# Shaping a minibinder against a bacterial phosphatase domain

The target is a protein from Piscirickettsiaceae that contains a tyrosine-specific protein phosphatase domain, and the sequence used here may be just one domain of it.

Target sequence: MNTQLYFIAAVGNGQLSVMPKPSTENLTTDIEFYHAKGVSKVVSLLLPQEIEKFSLQTEAQTCEQFGIDFTHFPVQDMNVPEPEKLKTLIQQLNEDLQNGAHLAIHCHGGRGRAGTLALCLMIEHGYQAEQAMQLAQAARGDKMPVNELQTEFVINYRKTA

The starting design is a helical minibinder of 90 residues: DHHHHHDHDDNEELDEIIEELEKLRQLFQELLNKYLDEFVKNKKKGDDGDYHYDPESDPILAVAAFLNRVTYFLQQLIRELRKEKKKRKQ

Folding the sequences together gives this model.
């Protein structure tokens, strides 16, 4: 088991984790590990070219084999999601968390793009931005998110009405 | 006598345990929020202005991180008990 699943916080009635992308060589084993940890939904933020580069075209199908829901939401590396598309995604993920889901969010390393989305979900469920960042970094054991653009996006994020 | 035990509704006992664990999880979540509020409120500007990654660097953050881990374990336990309940219905 080479991949890590980093629990970040209880969010709503569910759980929120981040992780690096699953391994190409051990994709099924990694997803079996997520299932064993209670992950019920994986959110991949990889670009289509990253999916091809890392040979992860079967990730969604493999998740389905273990009864894990899968959502693909591409975000440019080192960047932030488009606000209007993010609004729609967050509405869906808020419902999942309200229903007790354990979301595992990944990009390449699980700190930048994944960290940005994770922190927005924490804010949606009552954390203040500074509180969310302090808890998430302590839980991850590393800087999250990874750059100023992502950090400013989180600081300026406002809960949906 | 093992057949005497079949008169108990094991799912009612599991439901009660799960309900109590949910109450405890909620309580720990409330306490976590309180410790995070205290940490942020009393945080001094760091010596280099950075966020602390190591929860042991501040005792209030250490308690918050601990409460976060307890909440995680409670949710995992609840999930396992719900799985066991489902298996008994089948």

The site spans two neighbouring features of the target. One is a stretch of strand and loop from F7 to Q15. The other is a helix bearing E130, Q131, Q134, L135 and A138, with Y127 just before it and a loop just after. The binder faces them mainly with its first and third helices.

All structures and binding effects here are computed, and it would take experiments to confirm them. Each variant is built on the best design so far, called the working design, and compared with it.

1. Is the binder improved by E22K? It appears so: predicted binding is better. Position 22 lies in the binder's first helix, and neither glutamate nor lysine makes steady contact with the target. The charge reversal might suit the helix or the longer-range electrostatics, but the contacts offer no explanation. E22K joins the working design.

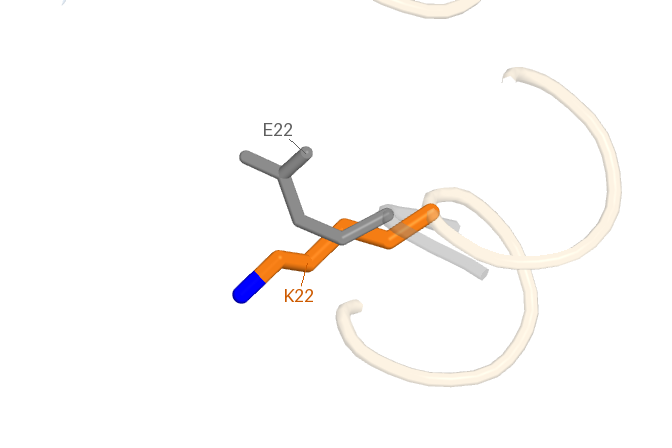
E22K, with no target residue near enough to draw; in the close-ups, the old side chain is gray, the new one orange and target residues blue. These views use one predicted model apiece and draw its polar contacts as dashes; a bond that most other predictions lack is treated as absent in the text.

2. What happens to binding when the binder carries Q75N? It is predicted to stay about level. In the third helix, Q75 rests against target Q15, while the shorter asparagine hydrogen-bonds to the backbone of target G14. Meanwhile, binder Q76 and R79 lose their hydrogen bonds to the backbone of target K37 and A36. Gains and losses may cancel, and the working design keeps Q75.

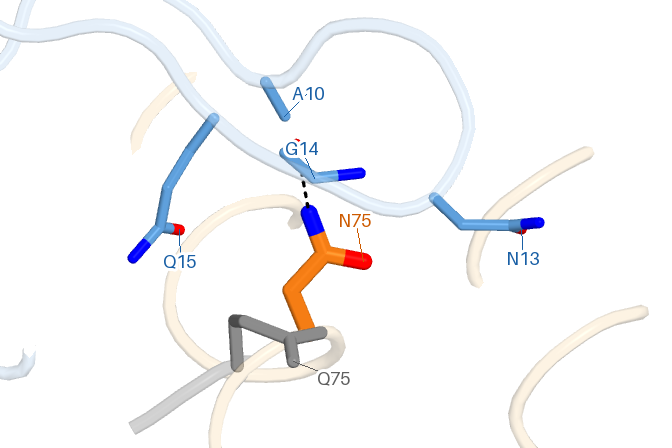
Q75N with target A10, N13, G14 and Q15.

3. Does R69Y make a better, worse or equivalent binder? A worse one, by prediction. Neither side chain at this third-helix position touches the target steadily. Elsewhere, binder Y51 settles against target E130 and Q134, and binder R79 loses its hydrogen bond to the backbone of target A36. These indirect changes don't clearly explain the decline. R69 stays.

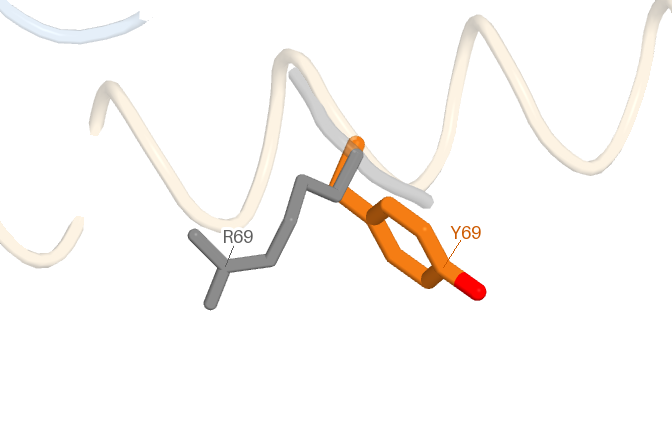
R69Y, with no target residue close enough to be drawn.

4. What is V40R likely to do to binding? It is expected to diminish it greatly. V40, in the first helix, packs against target E130 and Q131, and with arginine the complex can no longer be modelled reliably. A positive charge near a glutamate looks attractive, but the spot probably has room only for something compact. The valine is kept.

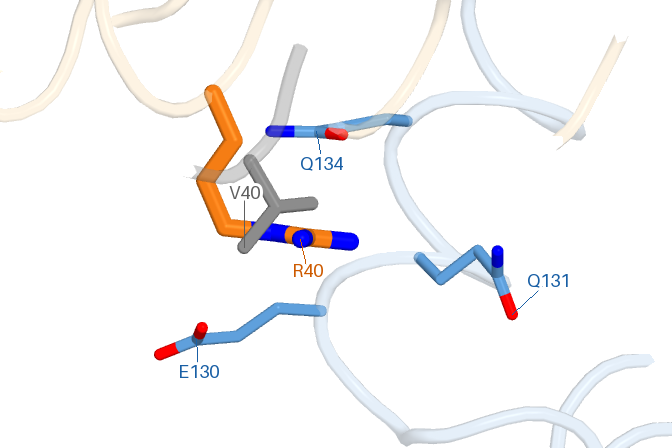
V40R with target E130, Q131 and Q134.

5. Is F28Y good or bad news for binding? Neither, as predicted binding is about the same. The replacement adds a hydroxyl to a first-helix ring that has no steady contact with the target before or after. The working design is unchanged.

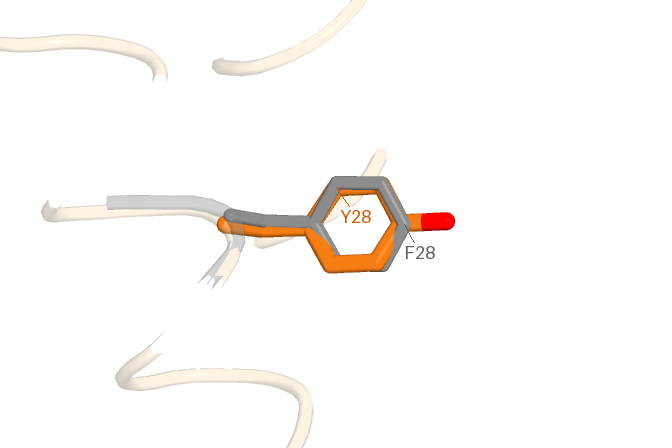
F28Y, with no target residue within drawing distance.

6. With K43N, does the binder become more or less sticky? Less sticky, according to the prediction. K43, in the first helix, forms a salt bridge with target E130. Asparagine is shorter and uncharged, and finds no lasting partner. New packing of binder Y51 against target M133 and Q134 apparently cannot make up the difference, so K43 stays.

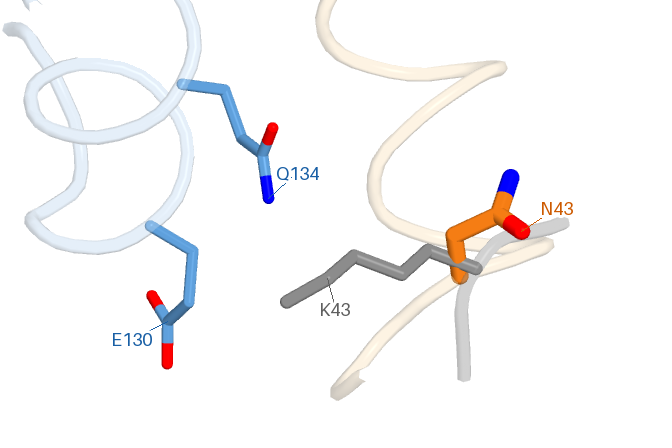
K43N with target E130 and Q134.

7. Is the binder improved by Q29F/N68Q? It appears not: predicted binding is far worse. In the first helix, Q29 hydrogen-bonds to target Y127. In the third, N68 hydrogen-bonds to the backbone of target I8 and packs against target L135. The variant removes one polar group and extends the reach of another, and no dependable binding arrangement emerges. This result cannot tell us which replacement is responsible, and the pair is dropped.

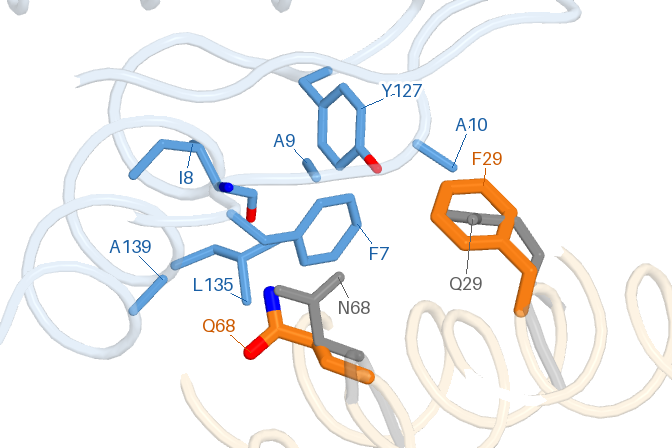
Q29F/N68Q laid onto the earlier design's pose, with target F7, I8, A9, A10, Y127, L135 and A139.

8. What happens to binding when the binder carries L61N? It is predicted to deteriorate sharply. L61, in the third helix, only grazes target Q134 and A138, yet asparagine leaves the binder's placement uncertain. Such light contact hardly explains so large a loss. The leucine may also support the binder's own nonpolar packing, which a polar amide would do poorly. L61 is retained.

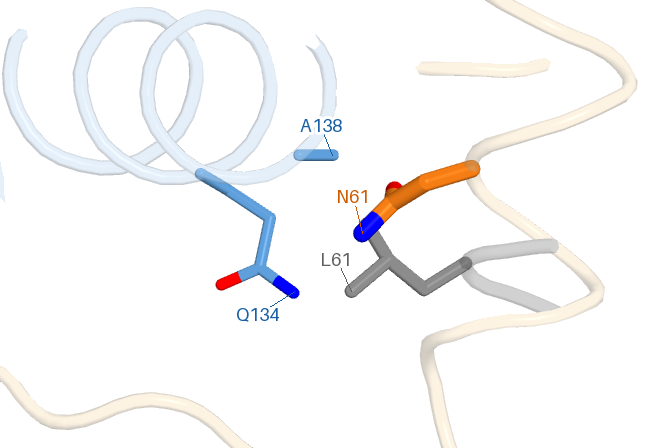
L61N with target Q134 and A138.

9. Does L36I/D37E make a better, worse or equivalent binder? A much worse one, in the model. In the first helix, L36 nestles among target Y127, Q131 and L135, and D37 hydrogen-bonds to that same Q131. With both replaced, there is no trustworthy pose. Isoleucine branches closer to the backbone and glutamate is longer, so either could spoil a close fit while keeping the same chemistry. Neither is carried forward.

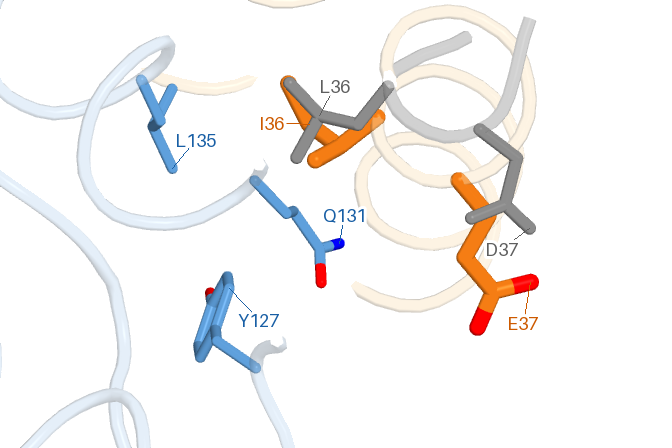
L36I/D37E with target Y127, Q131 and L135.

10. What is L32K likely to do to binding? It is expected to weaken it severely. L32, in the first helix, lies against target L135, and the lysine variant cannot be placed on the target with any certainty. Putting a charge into a leucine-to-leucine contact is probably costly, because the charge must give up water without gaining a partner. L32 stays.

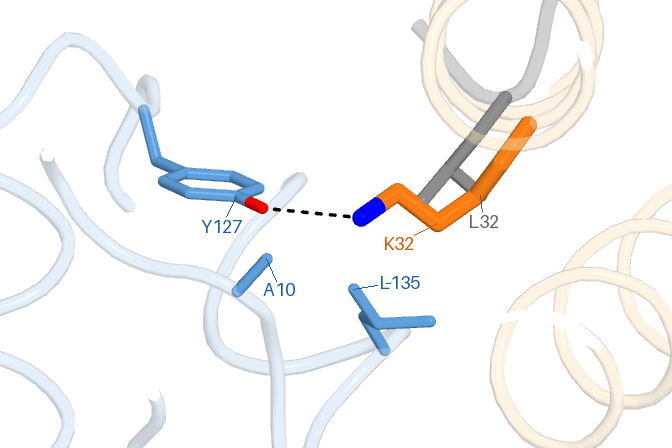
L32K with target A10, Y127 and L135.

11. Is Q29F/Q75N good or bad news for binding? Good news: predicted binding improves. The binder shifts on the target. F29 gives up glutamine's hydrogen bond to target Y127 and instead packs against target G126 and Y127. N75 leaves target Q15, hydrogen-bonds to the backbone of target G12 and G14, and rests against target N13. Binder R25 gains a hydrogen bond to that N13, while binder L32 and N68 now reach target Y127 and F7, respectively. Binder Q76 and R79 let go of target residues 36 to 38. Q75N alone made little difference and Q29F is untested alone, so the gain may come from the ring or from the combination. Both enter the working design.

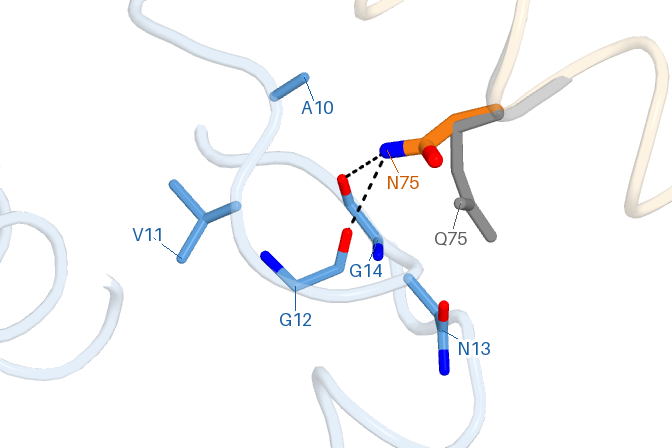
Q75N with the old binder laid onto the new pose, showing target A10, V11, G12, N13 and G14.

12. With Y72A, does the binder become more or less sticky? Stickier, according to the prediction. Y72, in the third helix, packs against target F7 and Q15. Alanine keeps those contacts despite its size and adds target A10. Removing the bulky ring plausibly lets the helix sit more snugly against the strands. Y72A is carried forward.

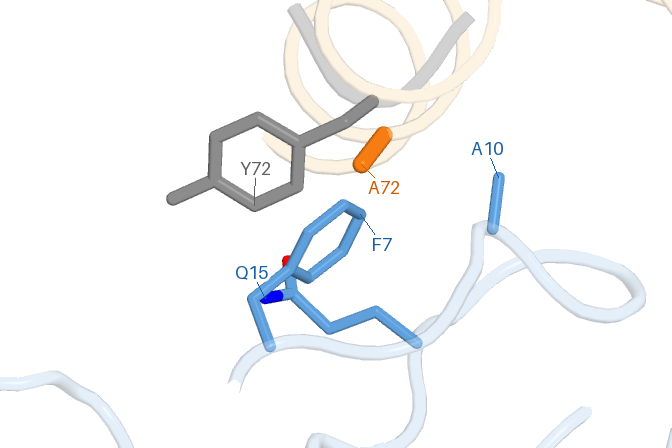
Y72A with target F7, A10 and Q15.

13. Is the binder improved by L36Q? It appears not: predicted binding falls steeply. With glutamine in place of the leucine that packs against target Y127, Q131 and L135, the model finds no convincing complex. A polar amide is probably a poor match for the ring and leucine lining this spot. L36 remains.

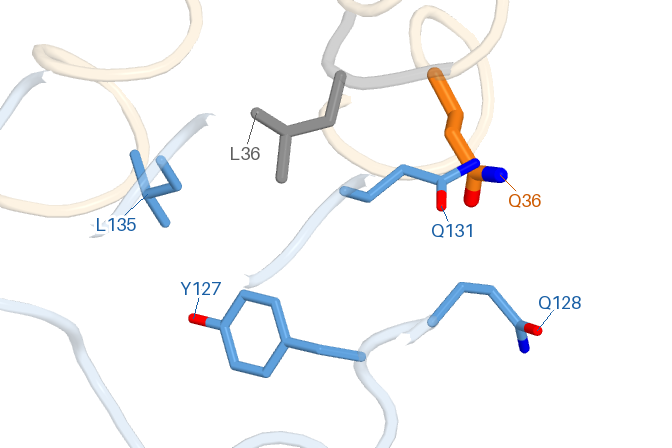
L36Q laid onto the earlier design's pose, with target Y127, Q128, Q131 and L135.

14. What happens to binding when the binder carries N68Q? It is predicted to deteriorate badly. In the working design, N68 packs against target F7, A9 and L135 and hydrogen-bonds to the backbone of target I8 and A10. Glutamine keeps the packing and the A10 bond, but trades the I8 bond for one to target Y127. Binder A72 also loses target A10 and Q15, and binder Y53 loses target Q137. The extra carbon seems to upset the fit against the strand, which may also account for the Q29F/N68Q result. N68 stays.

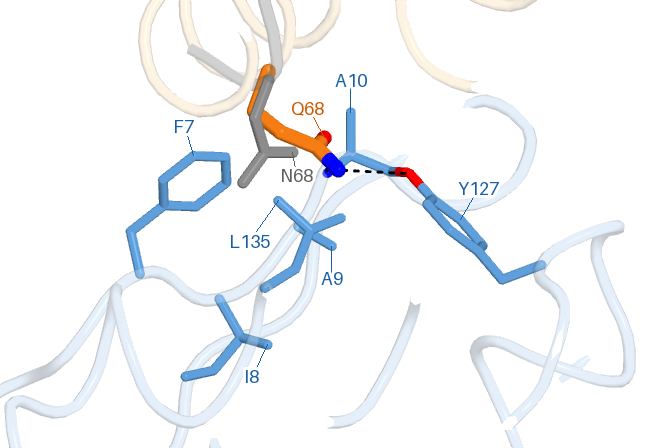
N68Q with target F7, I8, A9, A10, Y127 and L135.

15. Does L36F make a better, worse or equivalent binder? A far worse one, by prediction. Phenylalanine still touches target Q131 and L135, but exchanges target Y127 for Q134. Nearby, binder L32, V40 and K43 lose their packing against target L135, Q131 and Q134, respectively, though binder N68 gains a hydrogen bond to target Y127. The larger ring seems to unseat its neighbours, suggesting that nonpolar character is not enough here. The leucine is kept.

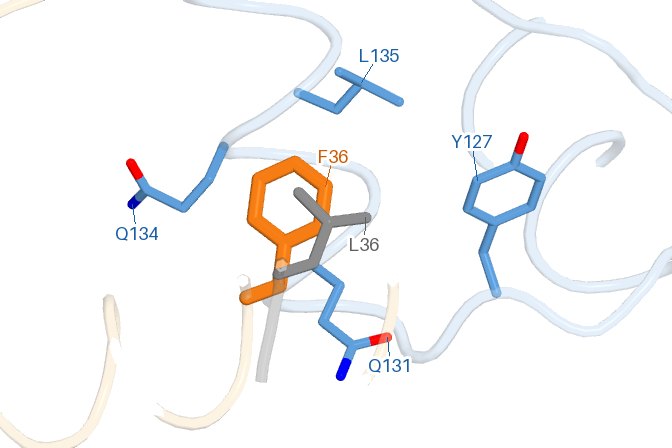
L36F with target Y127, Q131, Q134 and L135.

16. What is L61V likely to do to binding? It is expected to diminish it. L61 now packs against target A138, which the shorter valine only brushes, and binder L32 loses contact with target L135. Together with the earlier asparagine result, this suggests that the position needs both reach and nonpolar character. The working design keeps L61.

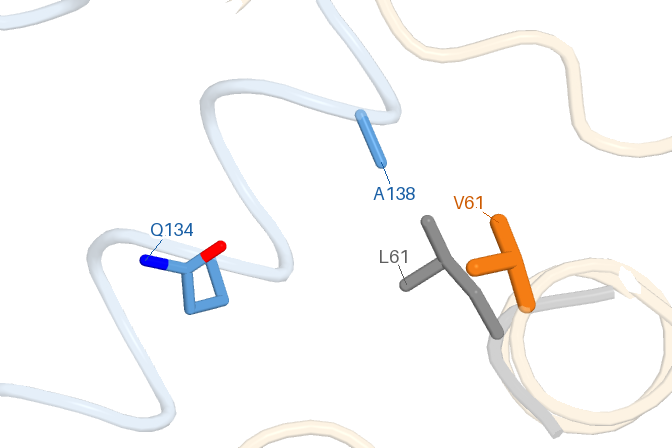
L61V with target Q134 and A138.

17. Is L36V/R69Y good or bad news for binding? Bad news: predicted binding is far worse. V36 holds on to target Q131 but loses target Y127 and L135, and binder V40 moves from target Q131 to Q134. At position 69, arginine and tyrosine both pack against target F7. Valine probably underfills the leucine's space, but R69Y was unfavourable alone in an earlier design, so the loss cannot be assigned to just one replacement. Both are left out.

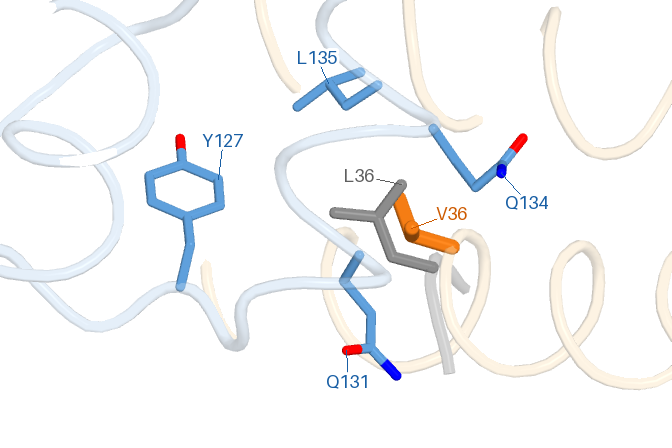
L36V with target Y127, Q131, Q134 and L135.

The best design overall is the one from variant 12, carrying E22K/Q29F/Y72A/Q75N. It is predicted to bind far better than the start, and its interface is modelled with confidence.

Final sequence: DHHHHHDHDDNEELDEIIEELKKLRQLFFELLNKYLDEFVKNKKKGDDGDYHYDPESDPILAVAAFLNRVTAFLNQLIRELRKEKKKRKQ

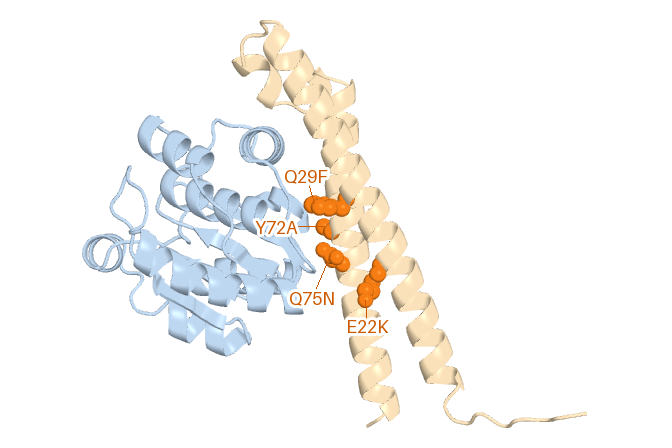
The final complex, with the target pale blue, the binder pale orange and side chains that differ from the start as orange spheres.

So what does this target want from a binder? Along its helix, the predictions favor closely fitted nonpolar side chains: binder L32 and L36 against target Y127 and L135, a compact V40 against target E130 and Q131, and L61 reaching target A138. Binder D37 hydrogen-bonds to target Q131, and lysine is preferred to asparagine at binder position 43. Binder F39, Y53 and P55 extend the contact surface, though none was varied.

Along the target's strands and loop, the predictions favor small side chains: binder N68 bonding to the backbone of target I8 and A10, and alanine at binder position 72. Binder N75, bonding to the backbone of target G12 and G14, is favored in combination with F29 against target G126 and Y127. Lysine at binder position 22 also helps, for reasons the contacts don't reveal.

In the binder, the predictions argue against lysine at 32, arginine at 40, a shorter or polar residue at 61, glutamine at 68 and tyrosine at 69. Position 36 looks especially particular, since every variant that replaces its leucine, alone or in a pair, is predicted to bind far worse.